# Editing a minibinder against a bacterial integrase

The target is a bacterial integrase, possibly a single domain of it: MPRPDAVRRVKSYSAADGYVYQYYFFEGNRAQRSGSPGGEFTYAISTDRRSAFPFKIFVKQSALDAWAKLNGRPLTSSEEYAVAKMRLFQAFDEGSVQAPPDGQQAAEVLVDESNLEELLKQLGI

The starting binder: MKRKRKVIELWYDADEEPLFKVLYRVMKDKGLVKRIESIEYDEEYGLYYVKLVSDEEKVEEAFEKIKEIAKTNKDLMGIDEVKLVEE

Computed backbone of the complex, before any changes:
């Protein structure tokens, strides 16, 4: 599937915690956490405009499947991307987006059964 | 005398096309938008310019709903501008 060559850009988010975050969408992949499948969305985040660290949103497939059963259709890939981005902004506002300690894997937050429906409602779904 | 129609013009960040697709699906599912009439890329600003067509009796409601969605989630949606215009 050829995607148009729209150039991705570094963007800024002024969070409720008083920080301004620069963020850049790097990629989305299928992945697993402890054997549970889902969508992994990776962003590069900076708070000092000099260095960046990876931050991930993991969208559990079990949550997507539960929603699809209740609503009679699967979410589209665009909807999954959107809910992951909304979760990222929520994490910015919570102050929970921080560089991992040296030698540790990228920090992440979840979209799961407990928060998927609310995030989607905020998108108008 | 030529009848004019109202259309919705919308500019969105080209790299947020998924968010536009979400918006469009939501508006279509609600019966507020009928189709995309045109999409043009503005390379200078990295924006897509879109014309959306609604039934005459729905177009003002659709416009106000899009404005509300864009404002409520302004940083998320990547919508630069939305207008209601006569053609």
């Amino acid at each position: 599937m050829p995607r148009p060559d729209a150039v991705r850009r570094v963007k800024s988010y002024s969070a409720a915690d008083g920080y301004v975050y620069q963020y850049y969408f790097f990629e989305g992949n299928r992945a697993q956490r402890s054997g549970s499948p889902g969508g992994e969305f990776t962003y590069a985040i900076s708070t000092d405009r000099r260095s960046a660290f990876p931050f991930k949103i993991f969208v559990k497939q079990s949550a997507l499947d539960a929603w699809a059963k209740l609503n009679g259709r699967p979410l589209t890939s665009s909807e999954e991307y959107a809910v992951a981005k909304m979760r990222l902004f929520q994490a910015f506002d919570e102050g929970s987006v921080q560089a991992p300690p040296d030698g540790q894997q990228a920090a992440e937050v979840l979209v799961d059964e407990s928060n998927l429906e609310e995030l989607l409602k905020q998108l108008g779904i | 005398m030529k009848r004019k129609r109202k259309v919705i013009e919308l500019w969105y960040d080209a790299d947020e096309e998924p968010l536009f697709k979400v918006l469009y699906r939501v508006m279509k599912d609600k019966g507020l938008v009928k189709r995309i009439e045109s999409i043009e890329y503005d390379e200078e600003y990295g924006l897509y310019y879109v014309k959306l067509v609604s039934d005459e009796e729905k177009v003002e409601e659709a416009f106000e709903k899009i404005k509300e969605i864009a404002k409520t989630n302004k940083d998320l949606m990547g919508i630069d501008e939305v207008k209601l215009v006569e053609e």

All structures and binding outcomes here come from computed models of the complex, not from measurements.

## 1. E17Q

Problem: E17, in the binder's first helix, packs against target R3 and forms a salt bridge with it. Is the E17Q mutant a better binder than the starting design, our first baseline?

Solution: No, it is predicted to be poorer. Q17 makes no lasting contact, probably because a neutral amide cannot replace the charge pairing.

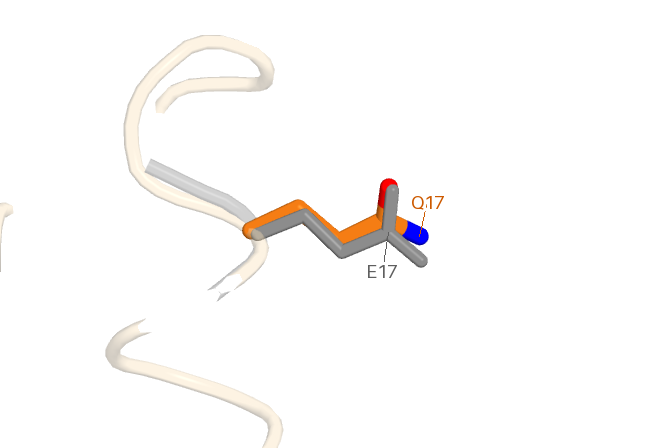
E17Q, with the old binder overlaid on the new pose: old side chain gray, new one orange, and no target residue (otherwise blue) near enough to draw. Here and below, any dashes link polar atoms that lie close in one sampled model; the text counts only contacts that most of the models share.

## 2. P18E

Problem: P18, in the same helix, rests against target S78 and Y81. Would the binder hold on more firmly with P18E?

Solution: No, far less firmly in the model, which finds no reliable pose. A compact, rigid ring may suit this spot better than a flexible, charged chain.

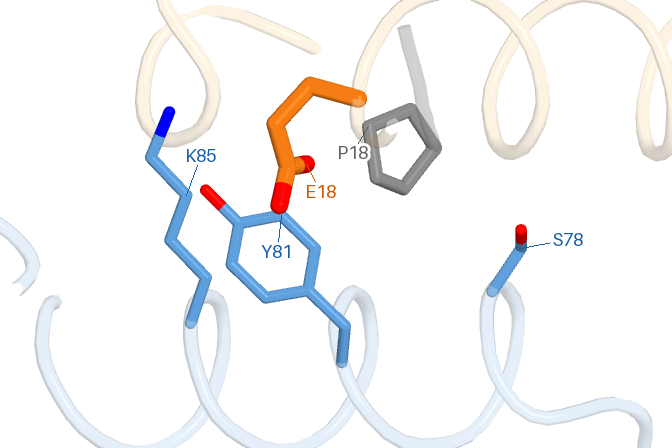
P18E overlaid on the earlier pose, near target S78, Y81 and K85.

## 3. E16Y

Problem: Binder loop residue E16 forms salt bridges with target K11 and K85 and hydrogen-bonds to Y81. Does E16Y improve binding?

Solution: No, predicted binding is far worse, with no trustworthy placement. The target's lysines likely need an acidic partner.

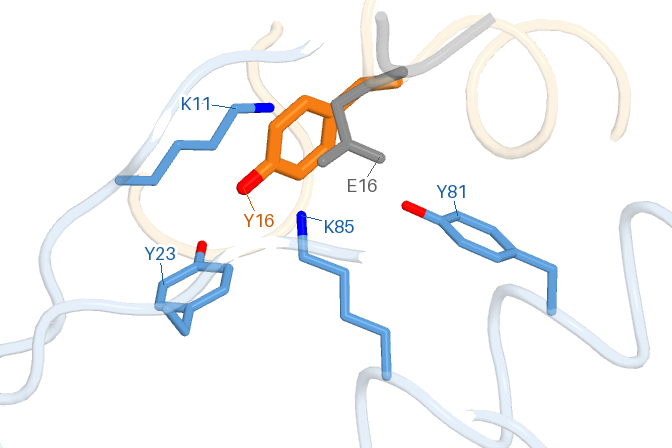
E16Y overlaid on the earlier pose, near target K11, Y81 and K85.

## 4. L47Y

Problem: L47, on the binder's third strand, has no stable target contact. Is L47Y a better binder than the baseline?

Solution: Yes, it is predicted to be better and becomes the baseline. Y47 only grazes target R9, but binder D15 gains a salt bridge to that arginine and a backbone hydrogen bond to target R8. The benefit may be indirect, though salt bridges from binder E16 to target K11 and binder E17 to target R3 disappear.

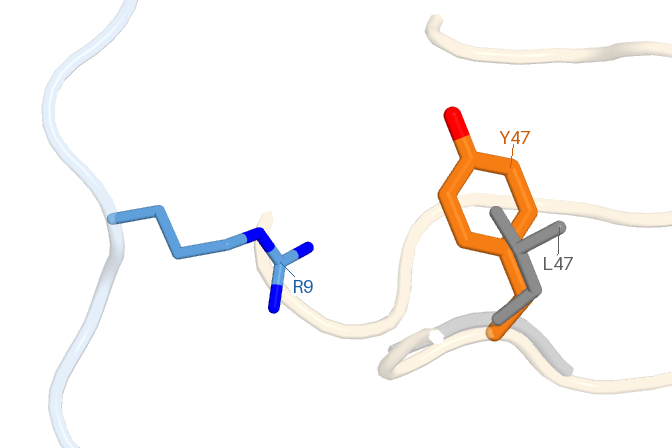
L47Y beside target R9.

## 5. D75K

Problem: Binder loop residue D75 lies against target Y13 and F89, with a backbone hydrogen bond to K85. Would D75K tighten the hold?

Solution: No, the modelled hold weakens. Of those partners, K75 keeps only F89. A long, positive side chain may sit poorly so near target K85.

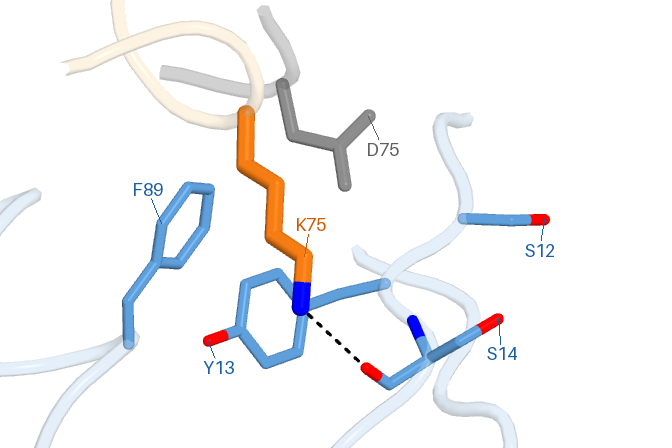
D75K with target S12, Y13, S14 and F89.

## 6. L76M

Problem: Next along the binder loop, L76 packs against target K85, M86 and F89 and makes a backbone hydrogen bond to K85. Does L76M bind better?

Solution: No, it is predicted to bind far worse. M76 keeps the same partners, so its own contacts don't explain the drop. Binder D75 loses its packing against target Y13 and F89, hinting that leucine's branched shape positions the loop.

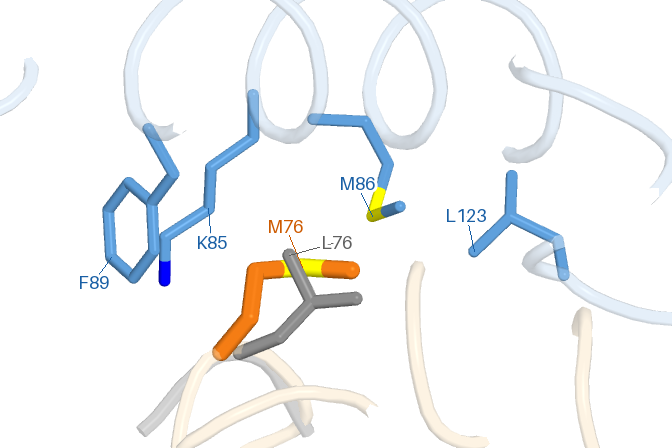
L76M among target K85, M86, F89 and L123.

## 7. K21R+Y47Q

Problem: The binder's first-helix K21 brushes target S78, and its Y47 brushes target R9. Is K21R+Y47Q an improvement on the baseline?

Solution: No, it is a poorer binder in the prediction. R21 remains marginal, Q47 loses touch, and binder D15 gives up the bonds it gained with L47Y. That points toward the lost tyrosine, although neither edit is isolated.

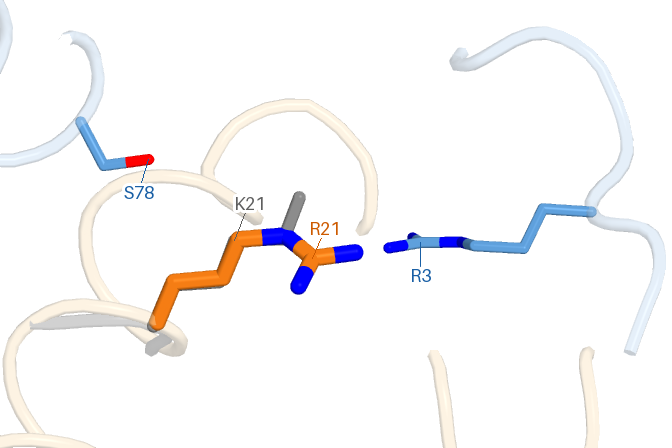
K21R near target R3 and S78.

## 8. D13E+L76W

Problem: D13, on the binder's first strand, pairs with target R9 and K11, while binder L76 sits against target K85, M86 and F89. Would D13E+L76W grip more firmly?

Solution: No, the predicted grip is far weaker. E13 bridges only to K11, and W76 trades packing on K85 for target L123. Either larger side chain could disturb a close fit.

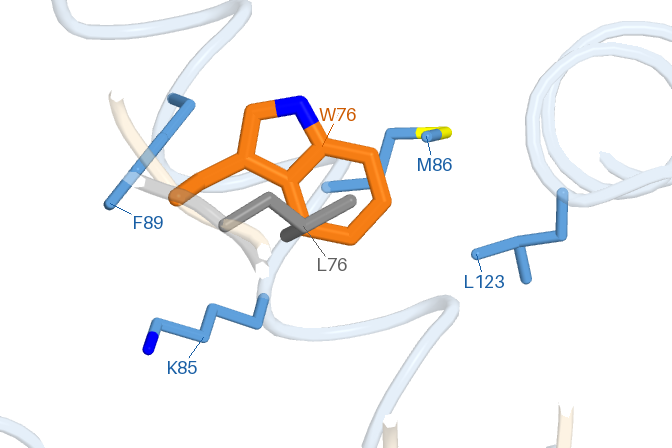
L76W among target K85, M86, F89 and L123.

## 9. R25Q+G46R

Problem: The binder's first-helix R25 leans on target R73 despite their like charges, and its third-strand G46 skims target R9. Does R25Q+G46R improve binding?

Solution: No, computed binding is far worse, and the pose is uncertain. R25's packing may outweigh the repulsion, but this mutant cannot separate the edits.

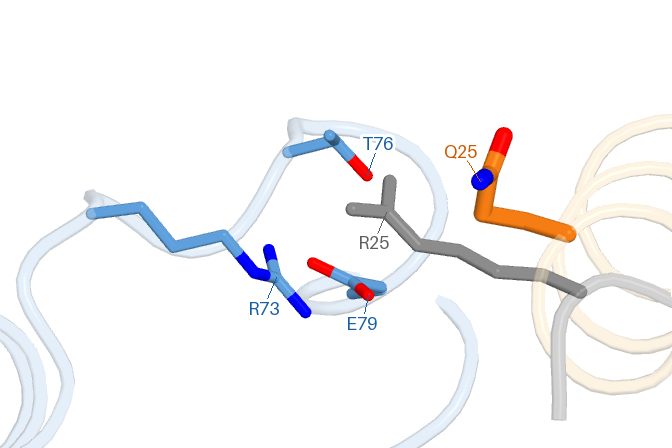
R25Q with target R73, T76 and E79.

## 10. E40V+Y41A

Problem: On the binder's second strand, E40 just reaches target M1 and Y41 rests on target P4. Is E40V+Y41A the better binder?

Solution: No, it is predicted to be far poorer. Neither new residue holds a contact. Losing the aromatic ring against proline is a plausible cause, though E40V may contribute.

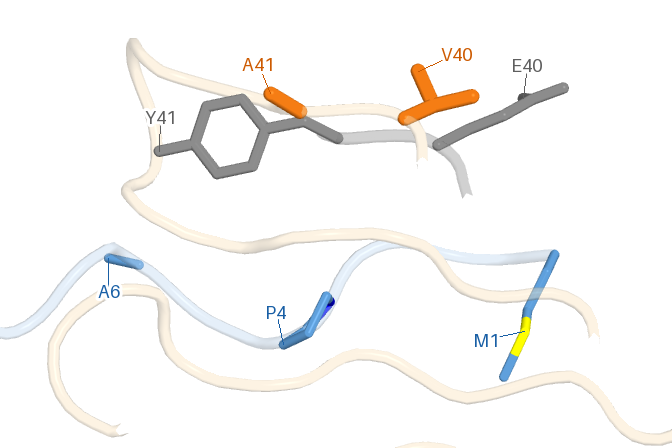
E40V+Y41A near target M1, P4 and A6.

## 11. Y48W

Problem: The binder's third-strand Y48 packs against target R3 and hydrogen-bonds to its backbone. Would Y48W hold the target more firmly?

Solution: No, far less firmly, by prediction. W48 lies against target P2 and P4 instead, without the hydrogen bond. Tryptophan's bulk or its lack of a hydroxyl may be responsible.

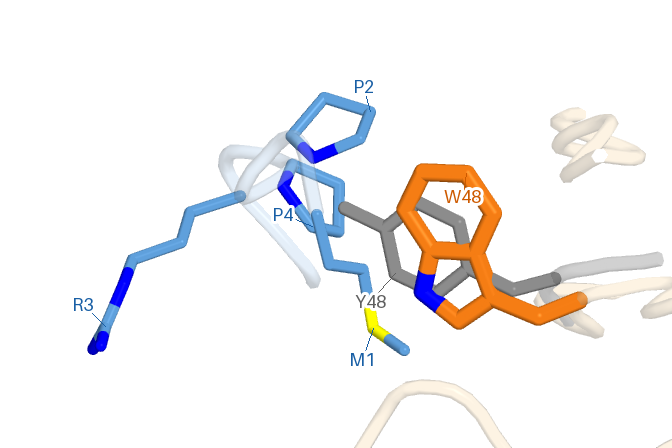
Y48W beside target M1, P2, R3 and P4.

## 12. D13A+V22A

Problem: Binder D13 pairs with target R9 and K11, and V22, in the binder's first helix, nestles against target S78, E79 and I125. Does D13A+V22A bind better?

Solution: No, predicted binding is far worse, and no dependable pose emerges. The alanines remove both a charge and nonpolar bulk, and either loss could matter.

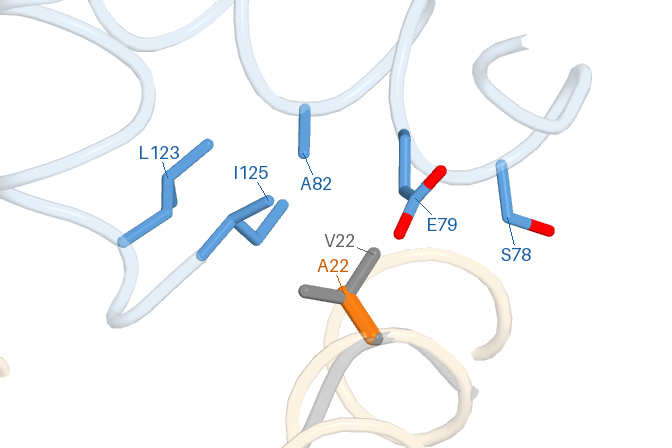
V22A overlaid on the earlier pose, near target S78, E79, A82 and I125.

## 13. D15Y+L19P

Problem: Binder loop residue D15 bridges to target R3, R9 and K11 and makes backbone hydrogen bonds with R8 and R9. The binder's first-helix L19 contacts target Y81 and A82. Does D15Y+L19P make a better binder than the baseline?

Solution: No, a far poorer one is predicted, with no convincing pose. Tyrosine probably disrupts the charge network, and proline may distort the helix. Their shares are unknown.

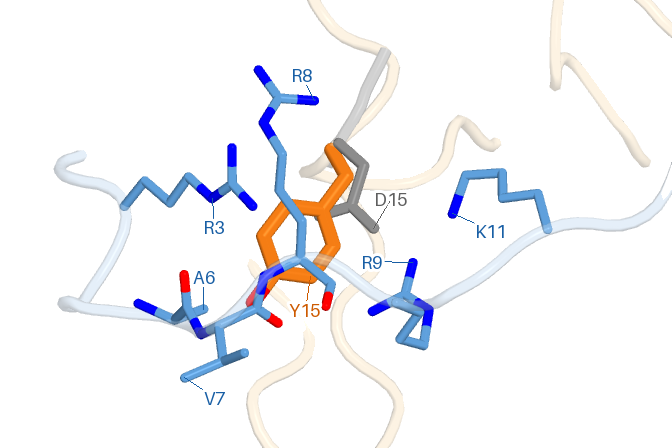
D15Y overlaid on the earlier pose, near target R3, R8, R9 and K11.

## 14. E16D+V22F

Problem: Binder E16 engages target K11, Y81 and K85, while binder V22 meets target S78, E79 and I125. Would E16D+V22F strengthen the hold?

Solution: No, the expected hold is far weaker, and the binder cannot be placed reliably. Aspartate may be too short, phenylalanine too large, or both.

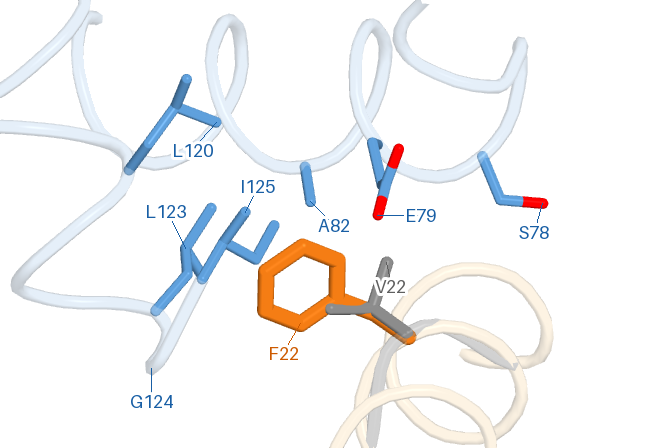
V22F overlaid on the earlier pose, near target S78, E79, A82 and I125.

## 15. Y45R+G46R

Problem: Binder Y45 and G46, where a loop enters the third strand, only graze target R9. Does Y45R+G46R improve binding?

Solution: Yes, predicted binding improves, and this becomes the baseline. R45 makes a backbone hydrogen bond to target R9. R46 forms a salt bridge with target D5, hydrogen-bonds to the backbone of target V7 and packs against R9 despite their like charges. These links plausibly explain the gain, though neither edit earns sole credit. G46R also appears in mutant 9, so the trouble there may be R25Q, or R46 may need R45.

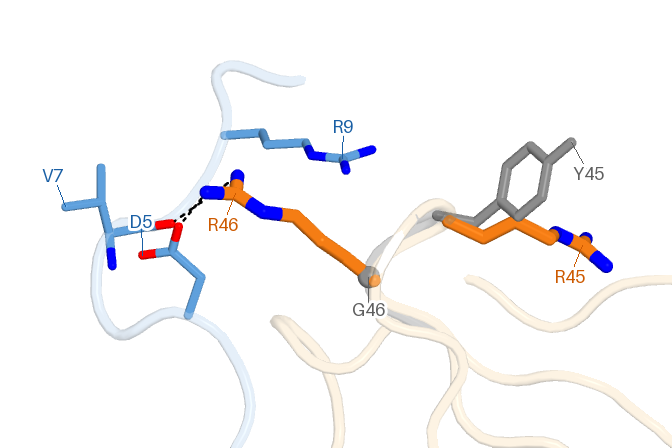
Y45R+G46R with target D5, V7 and R9.

## 16. N73F

Problem: Binder loop residue N73 has no persistent target contact in this baseline. Is N73F a better binder?

Solution: No, it is modelled as poorer. F73 finds target L123, but binder R46 loses its hydrogen bond to target V7, and binder D15 its packing against target K11. The local gain may not cover those losses.

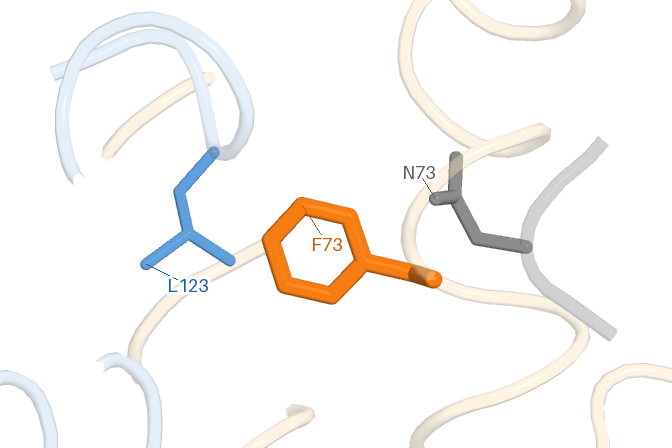
N73F beside target L123.

## 17. T72I

Problem: T72, in the binder's second helix, also lacks a regular target partner. Would T72I give a firmer hold?

Solution: No, the predicted hold is far looser. I72 merely brushes target Q122, and the contacts do not explain the drop.

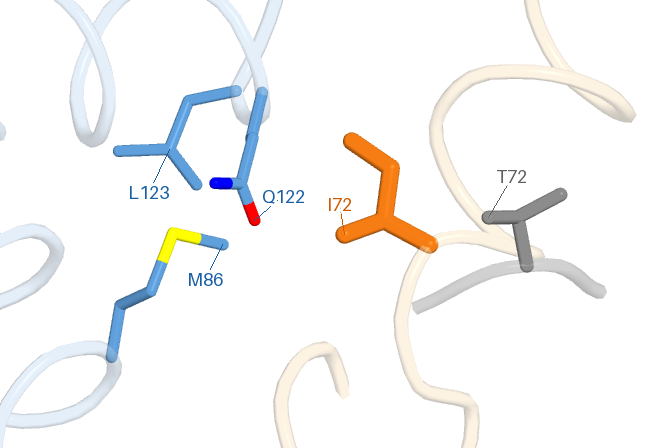
T72I, with the old binder overlaid on the new pose, near target M86, Q122 and L123.

## 18. W11Y+K83E

Problem: W11 and K83, on the binder's first and fourth strands, make no consistent target contact. Does W11Y+K83E bind better?

Solution: No, predicted binding is about the same, so the baseline stays. The pose shifts, bringing Y11 against target M1, R3 and P4, and E83 against M1. Binder D15 and R46 lose hydrogen bonds to the target backbone, so gains and losses may cancel.

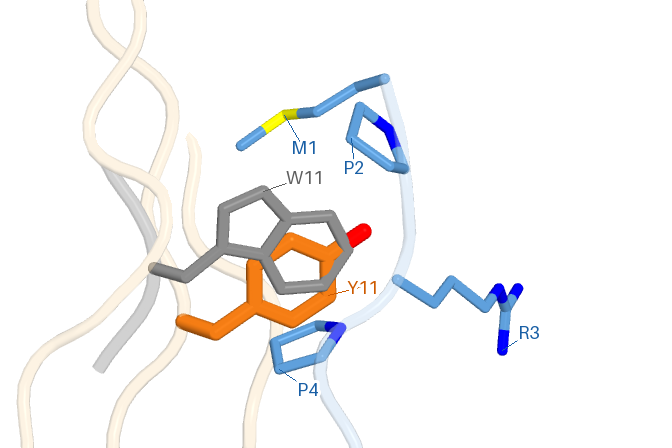
W11Y near target M1, P2, R3 and P4.

## What this target wants from a binder

The best design is mutant 15, which carries Y45R+G46R+L47Y and is predicted to bind far better than the start.

Its sequence: MKRKRKVIELWYDADEEPLFKVLYRVMKDKGLVKRIESIEYDEERRYYYVKLVSDEEKVEEAFEKIKEIAKTNKDLMGIDEVKLVEE

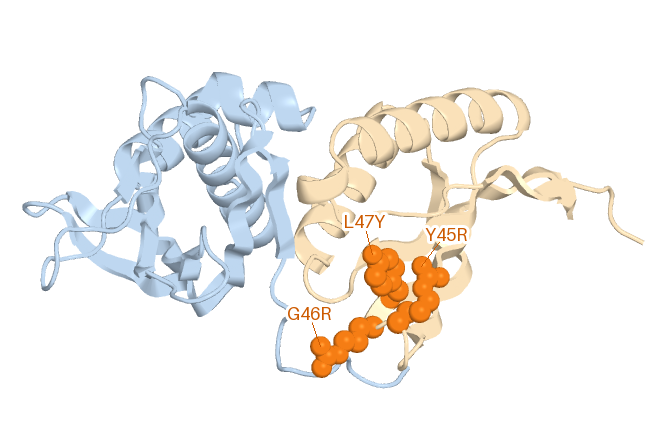
The final complex, with the target pale blue, the binder pale orange and side chains that differ from the start as orange spheres.

Along the target's basic N-terminal stretch, the predictions favor acidic binder residues: D13 and D15 facing target K11, with D15 also bonding at target R8 and R9. Nearby, they favor glutamate at binder position 16, reaching target Y81 and K85, and at 17, which pairs with target R3 in the starting design. Positive charge has a place too, as the binder pair R45 and R46 engages target D5 and the adjacent backbone. Tyrosines at binder positions 41, 47 and 48 appear to support this side of the interface.

Against the target surface from S78 to F89, the models favor closely fitting nonpolar side chains at binder P18, L19, V22 and L76, with D75 alongside and R25 retained against target R73. Support for binder positions 13, 15, 19, 22, 25, 41, 45 and 46 comes only from paired edits, so it is less certain.

The predictions argue against removing the interface acids, resizing side chains that already fit, and adding hydrophobic bulk at binder positions 72 and 73. The edits that improve predicted binding all fall at binder positions 45 to 47, where the original residues make little or no contact with the target.